The target was a zinc finger domain containing protein: MSNSSQSHSEAPSPAGSERPATDARPAKPPRIRVSKDGPYLVSGSVPLSKKTIGTNAKRESVAWLEDGPIEAPATYALCRCGHSATKPFCDGSHTRLGFDGSETADRAEYITRAQLYPGSAMSLSDDETLCAFARFCDPHGQIWSQPPATDDPSRAQQFVAQANACPGGRLVAWDNRTGKPIETHHDPEISVIEDPAEGVSGPLWVQGGITVEAGDGFVYERRNRVALCRCGQSQNKPFCDGTHASIGFKDGL

The starting binder was a nanobody, numbered sequentially along its chain: QVQLQESGGGLVQAGGSLRLSCAASGSDFFLHSLDWDRQAPGKQRELVATIYFNGYAKYADSVKGRFTISRDNAKNTVYLQMNSLKPEDTAVYYCNALVSFTGGRREKYWGQGTQVTVSS

Computed backbone of the complex, before any changes:
Amino acid sequence: MSNSSQSHSEAPSPAGSERPATDARPAKPPRIRVSKDGPYLVSGSVPLSKKTIGTNAKRESVAWLEDGPIEAPATYALCRCGHSATKPFCDGSHTRLGFDGSETADRAEYITRAQLYPGSAMSLSDDETLCAFARFCDPHGQIWSQPPATDDPSRAQQFVAQANACPGGRLVAWDNRTGKPIETHHDPEISVIEDPAEGVSGPLWVQGGITVEAGDGFVYERRNRVALCRCGQSQNKPFCDGTHASIGFKDGL
Amino acid sequence: QVQLQESGGGLVQAGGSLRLSCAASGSDFFLHSLDWDRQAPGKQRELVATIYFNGYAKYADSVKGRFTISRDNAKNTVYLQMNSLKPEDTAVYYCNALVSFTGGRREKYWGQGTQVTVSS
């Protein structure tokens, strides 16, 4: 399918109204711009999908369930205020409601904020301010107990998988020998999260190193996993802080 | 429980180079980050450079382009390569480290300092 799309000013674009880019032009890099008091403006033909947190009998988060693609053009606008009638896409409600989208997240590099939990072969870093309340850290006696056992290959494999399931990038596994992160590779993608165990809808899960630009032009640290607030009430905007769960956020998808 | 040992200080002429080392020793610790600070006579202590576990480094503006901080995780040692030294770089250089232990407990440790004197 050939699409044609041109750059816009910072005004938000309604979902599905952007013209697809033509197939003859180089693909634009994936990008999310946080508009002032408005939606996320997505460009670069980023796939959009729905994913559900799957739980075991103890209600621990153990899997990501794929619920399939959501149709989106090459450029689109995602609701950040939590009140769009056409979720996940922006419908302009942020203006009518006077949404305060002030970005308060710390702009320092992740590693400078994170606490480190050393282990035998691998270490865990943890920045609690990025908790998206997905609870993948709970199984197996909780992830913080796992680093000492990572000299066992099967325990190391489980630890890495568990850390990488965290959608907010709160938790990172590190190779002690190299100092390098052990990240699951992701192609660029955005997913809306559903969380039936908590009875709520969750944040936007941003995967694959997509650039996130603040409303004032600052470029946030590029990270493989990012959770963006879409309930409108995070105290760590634009990033999710789990507030969607406390307020019972639902988007009807 | 963790000790930091600076070395590599000394007297050098302006335009010269020195390499400082900070070696961390102890049991069951992990060197999360390390700062080099300096204190000139009559002046307040100032941060010179920081390096994190993953190699991410930050520098004071006064030393950018002249100083390079690096680390060898296997040796628990951090280096400060100081090039194009100027008389105003004369100071006692201190390392201090943020150390992580099993269970996530964190503590700061300080070295004793090493004198760097740059003559004109």

All structures and binding outcomes here were computed, and none was measured.

## Step 1: F53M and F101E

The binder's F53, in CDR2, rested against target W174 and G179, while F101, in CDR3, grazed target P118. The thing to know about this pair is that it greatly weakened the predicted interaction. No reliable pose emerged, and the starting design remained the incumbent. Flexible methionine may have been a poor substitute for a flat ring beside tryptophan, though the new charge at 101 could also have hurt.

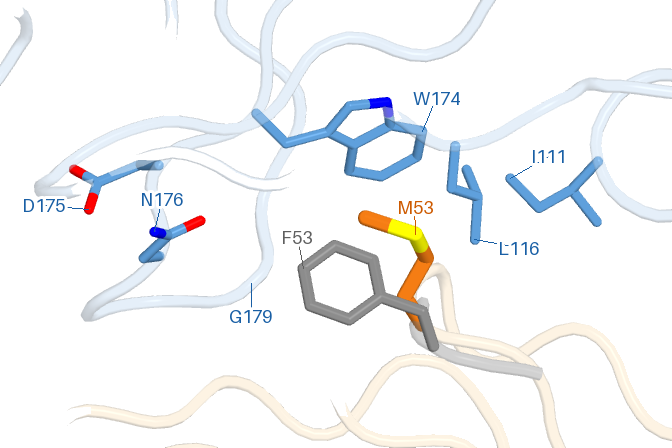
F53M near target W174 and G179, with the old side chain gray, the new one orange and target residues blue. Each close-up shows one of several predicted models, with close polar atoms joined by dashes; the text follows the consensus of the predictions, so the two can differ.

## Step 2: N54K and T102R

N54 in CDR2 lay against target I111 and W174, and T102 in CDR3 brushed target P118 and P148. With both changed, the predicted outcome was a steep decline, and the model could not place the binder with confidence. Long, charged side chains probably suited these nonpolar neighbors poorly.

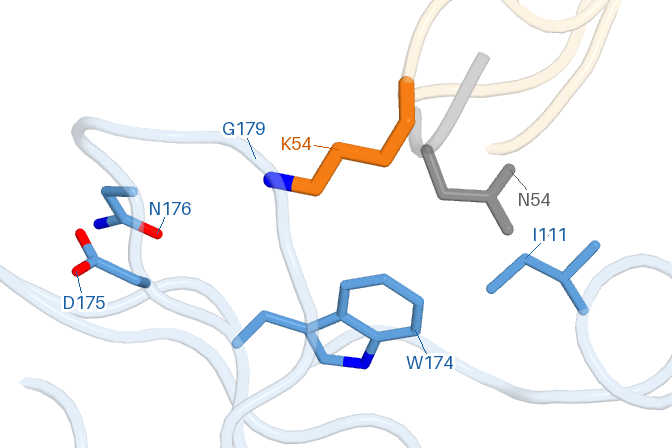
N54K beside target I111 and W174.

## Step 3: N54R and G103M

This step replaced N54, next to target I111 and W174, and CDR3's G103, which skimmed target Y117. Predicted affinity fell far below the incumbent's, leaving no dependable pose. As with lysine, a long cation may not have fitted at 54, although losing glycine could also have strained CDR3.

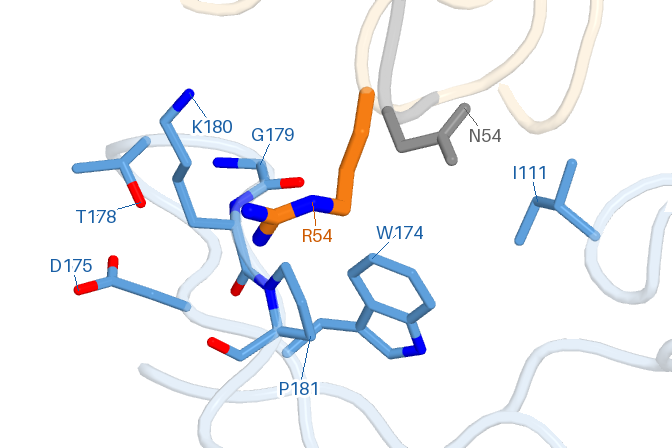
N54R overlaid on the earlier design's pose, near target I111, W174 and G179.

## Step 4: Y52N and S100Y

CDR2's Y52 packed against target I111 and T112, and CDR3's S100 against target L116 and P118. Versus the incumbent, the variant was predicted to bind far worse. Its placement was uncertain. Asparagine may have covered too little of the target helix, or tyrosine may have crowded the strand.

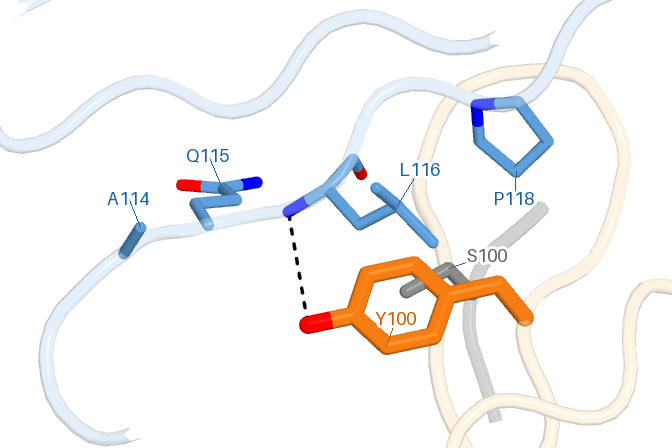
S100Y beside target L116 and P118.

## Step 5: F53E and G104M

F53 contacted target W174 and G179, while G104 in CDR3 hydrogen-bonded through its backbone to target Q115. Modelled engagement of the target waned sharply, and no convincing complex formed. Glutamate would be costly to bury against tryptophan, and methionine might have disfavored the backbone shape behind the hydrogen bond.

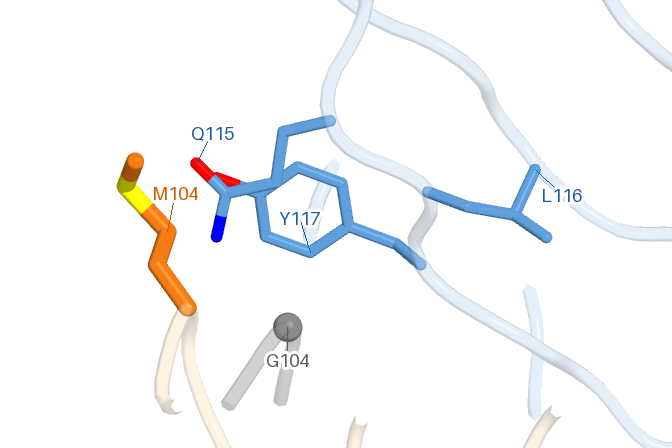
G104M overlaid on the earlier design's pose, near target Q115, L116 and Y117.

## Step 6: H32Y and F101T

H32 in CDR1 leaned on target L116, and F101 had only glancing contact with target P118. There was reason to expect that these changes made binding much weaker. The pose was unresolved. Tyrosine may have been too large at 32, or F101 may have helped shape its own loop.

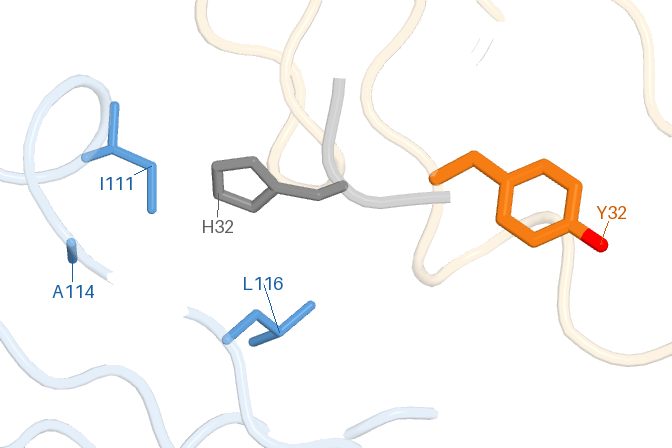
H32Y near target I111, A114 and L116.

## Step 7: Y56K and F101L

Y56 in CDR2 lay across target E109, I111 and T112, while F101 sat at the edge of target P118. This pair greatly weakened the predicted interaction and yielded no trustworthy pose. Although lysine could in principle pair with E109, the ring's broad packing surface may have mattered more. The loss of F101 again clouded the explanation.

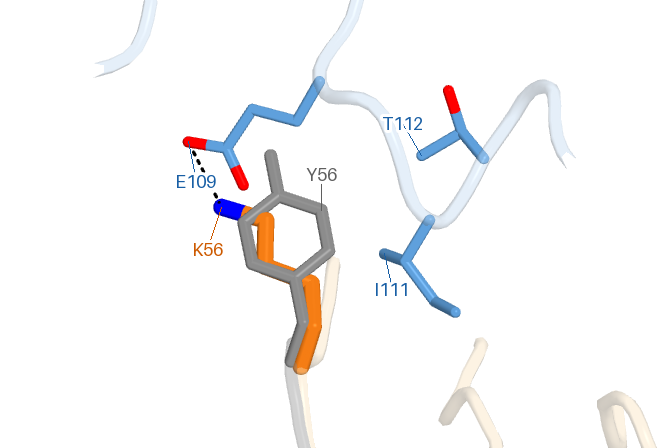
Y56K beside target E109, I111 and T112.

## Step 8: Y52R and R106D

Y52 covered target I111 and T112, and R106 in CDR3 lightly touched target A114 and Q115. Once both were changed, the computed outcome was a large decline, with no settled binding position. Arginine, like asparagine, probably could not reproduce tyrosine's fit, but the charge reversal at 106 may have contributed.

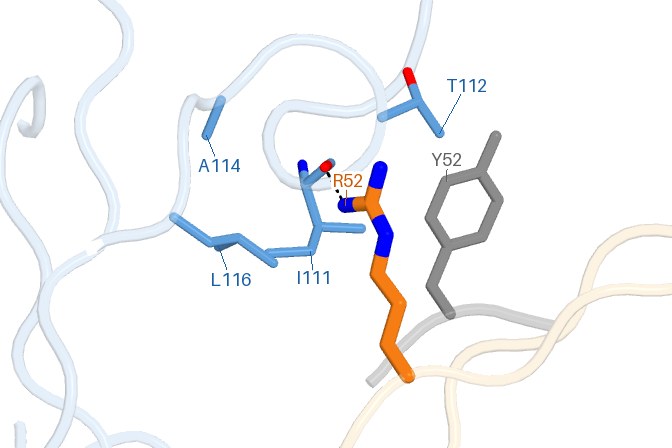
Y52R near target I111 and T112.

## Step 9: S100I and T102L

S100 sat against target L116 and P118, while T102 just reached target P118 and P148. Predicted affinity improved, and this variant became the incumbent. I100 kept serine's partners, L102 made no consistent target contact, and G104 lost its hydrogen bond to target Q115. Isoleucine suited the nonpolar patch chemically, but the contacts did not explain the gain or show which change produced it.

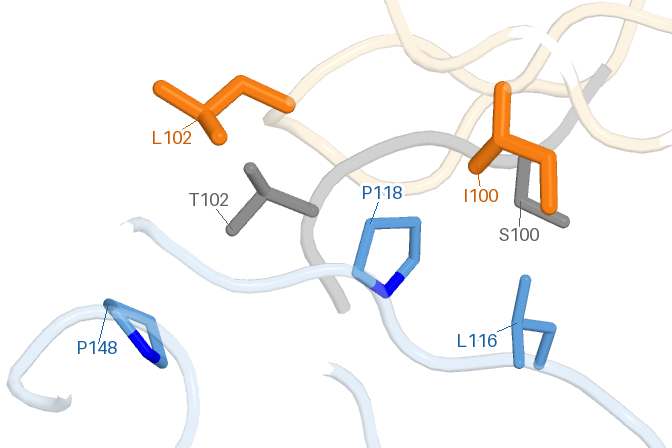
S100I and T102L with target L116, P118 and P148.

## Step 10: F30I and Y56K

On the new incumbent, F30 in CDR1 contacted target L116, P118 and N176, and Y56 spanned target E109, I111 and T112. The variant was predicted to bind far worse and could not be positioned reliably. This second failure involving Y56K cast suspicion on the lysine, without clearing F30I.

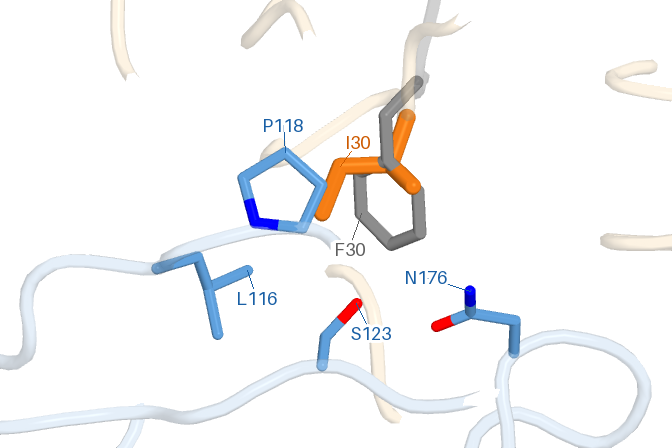
F30I near target L116, P118 and N176.

## Step 11: F30I and K58D

F30, against target L116, P118 and N176, was changed again, now with CDR2's K58, which had no lasting target contact. Modelled engagement intensified, and both changes were carried forward.

I30 kept L116 and P118 but lost N176, while D58 stayed clear of the target. Elsewhere, binder N73 packed against target R177, binder A74 formed a backbone-to-backbone hydrogen bond with that arginine, and binder L102 settled on target P118. The binder may have shifted its seating, though neither change could be credited alone. Isoleucine's acceptance here pointed to Y56K as the likelier problem in step 10.

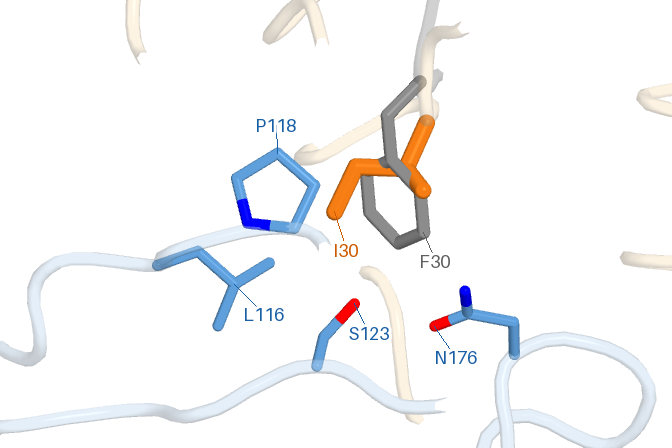
F30I with target L116, P118, S123 and N176.

## Step 12: I30S and F53Y

I30 rested on target L116 and P118, and F53 now touched target L116 as well as W174 and G179. There was reason to expect much weaker binding from this pair, for which no credible pose was found. Serine removed nonpolar surface, while tyrosine added a hydroxyl that may have lacked room or a partner.

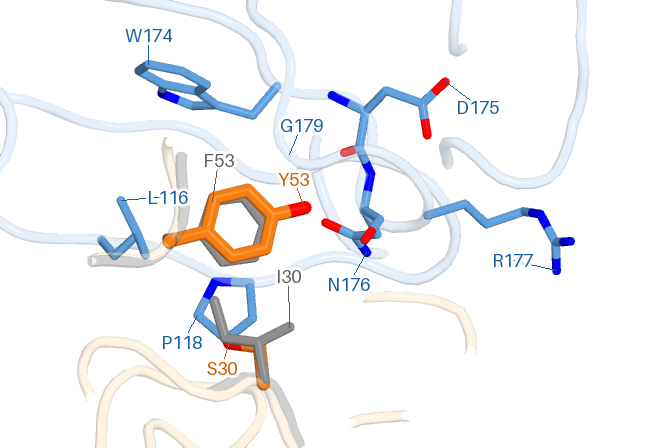
F53Y and I30S overlaid on the earlier design's pose, near target L116, P118, W174 and G179.

## Step 13: I100S and L102P

I100 packed against target L116 and P118, and L102 against target P118 and G119. Together, these changes strengthened the predicted interaction, giving a new incumbent.

The restored S100 kept the same partners, and P102 only brushed P118. Binder I30 and F53 both gained contact with target N176, and binder H32 formed a hydrogen bond to the backbone of target I111. Proline may have stiffened CDR3 in a useful shape, but its effect was not isolated. A large hydrophobic side chain at 100 was apparently unnecessary.

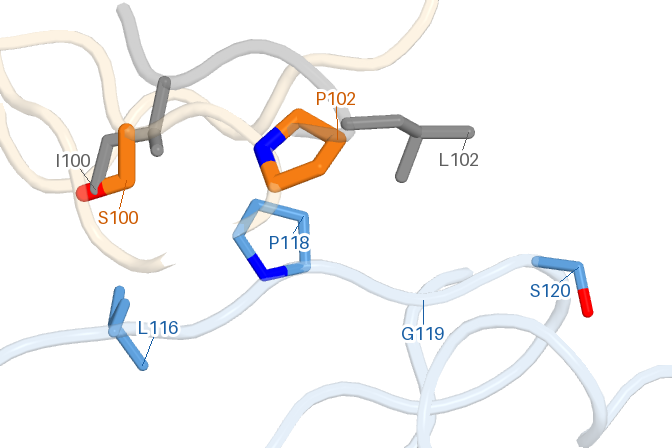
I100S and L102P near target L116, P118 and G119.

## Step 14: Y52F and R106I

Y52 still lay on target I111 and T112, while R106 grazed target A114. The predicted outcome of changing both was a severe decline, with the pose left in doubt. Phenylalanine kept the ring, so tyrosine's hydroxyl may have mattered, although no hydrogen bond to the target explained this. Alternatively, R106 was important despite its slight contact.

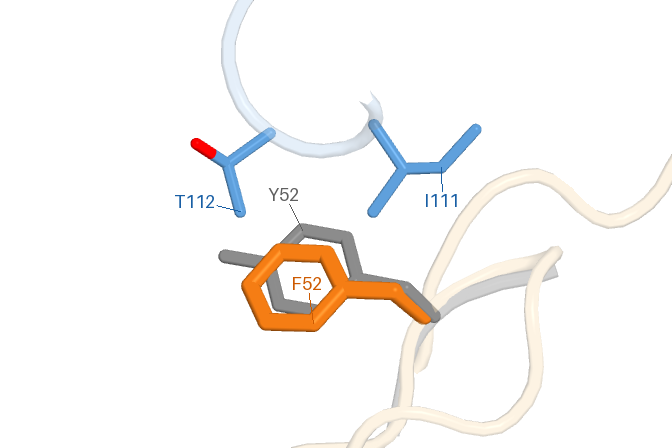
Y52F overlaid on the earlier design's pose, beside target I111 and T112.

## Step 15: H32V and F53T

H32 hydrogen-bonded to the backbone of target I111 and touched target L116, while F53 contacted target L116, W174, N176 and G179. Predicted affinity dropped far below the incumbent's, and no firm pose remained. Valine's side chain could not make that hydrogen bond, and threonine was probably too short to replace the ring.

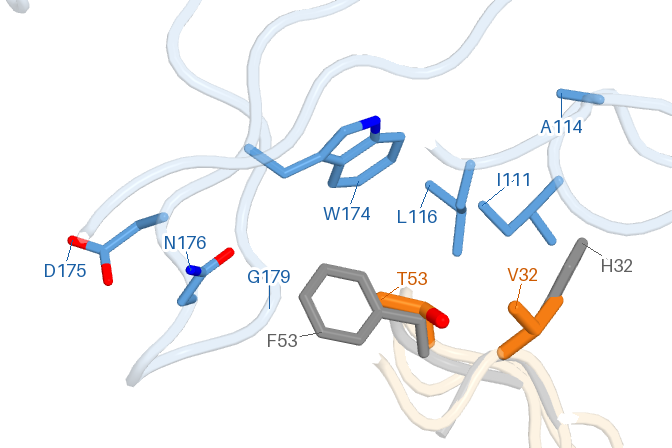
F53T and H32V overlaid on the earlier design's pose, near target I111, L116 and W174.

## What the predictions favored

The best design came from step 13 and differed from the start by F30I, K58D and T102P. It was predicted to bind far better than the start, with a confidently modelled interface that again included the hydrogen bond from binder G104 to target Q115.

Its sequence was: QVQLQESGGGLVQAGGSLRLSCAASGSDFILHSLDWDRQAPGKQRELVATIYFNGYADYADSVKGRFTISRDNAKNTVYLQMNSLKPEDTAVYYCNALVSFPGGRREKYWGQGTQVTVSS

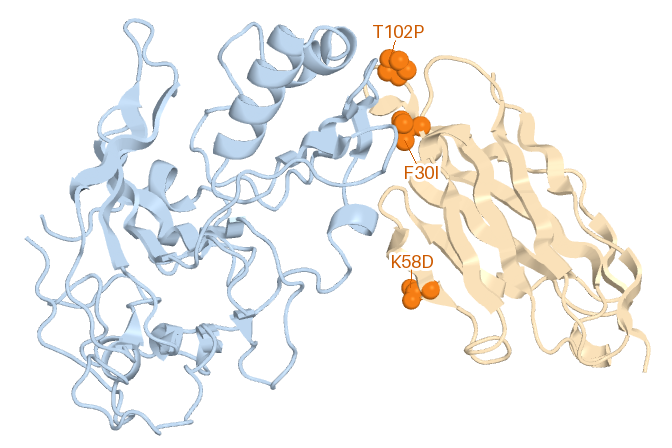
The final complex, with the target pale blue, the binder pale orange and side chains that differ from the start as orange spheres.

Because changes always came in pairs, the preferences at single positions were inferences. The predictions favored keeping the binder's CDR2 contacts: tyrosines at 52 and 56 against the target's I111 and T112 helix, phenylalanine at 53 against target W174, and compact, neutral asparagine at 54. Around target L116 and P118, they favored a hydrophobic residue at binder position 30 and serine at 100, where isoleucine was also tolerated. Binder H32 and G104 supplied the hydrogen bonds, while D58 and P102 accompanied gains with little or no direct contact.

The predictions argued against placing charges at 52, 53, 54 or 56, a bulky ring at 100, or serine at 30. Even conservative aromatic swaps at 52 and 53 appeared only in much weaker predicted binders, as did every replacement tried for H32, F101, G103, G104 and R106.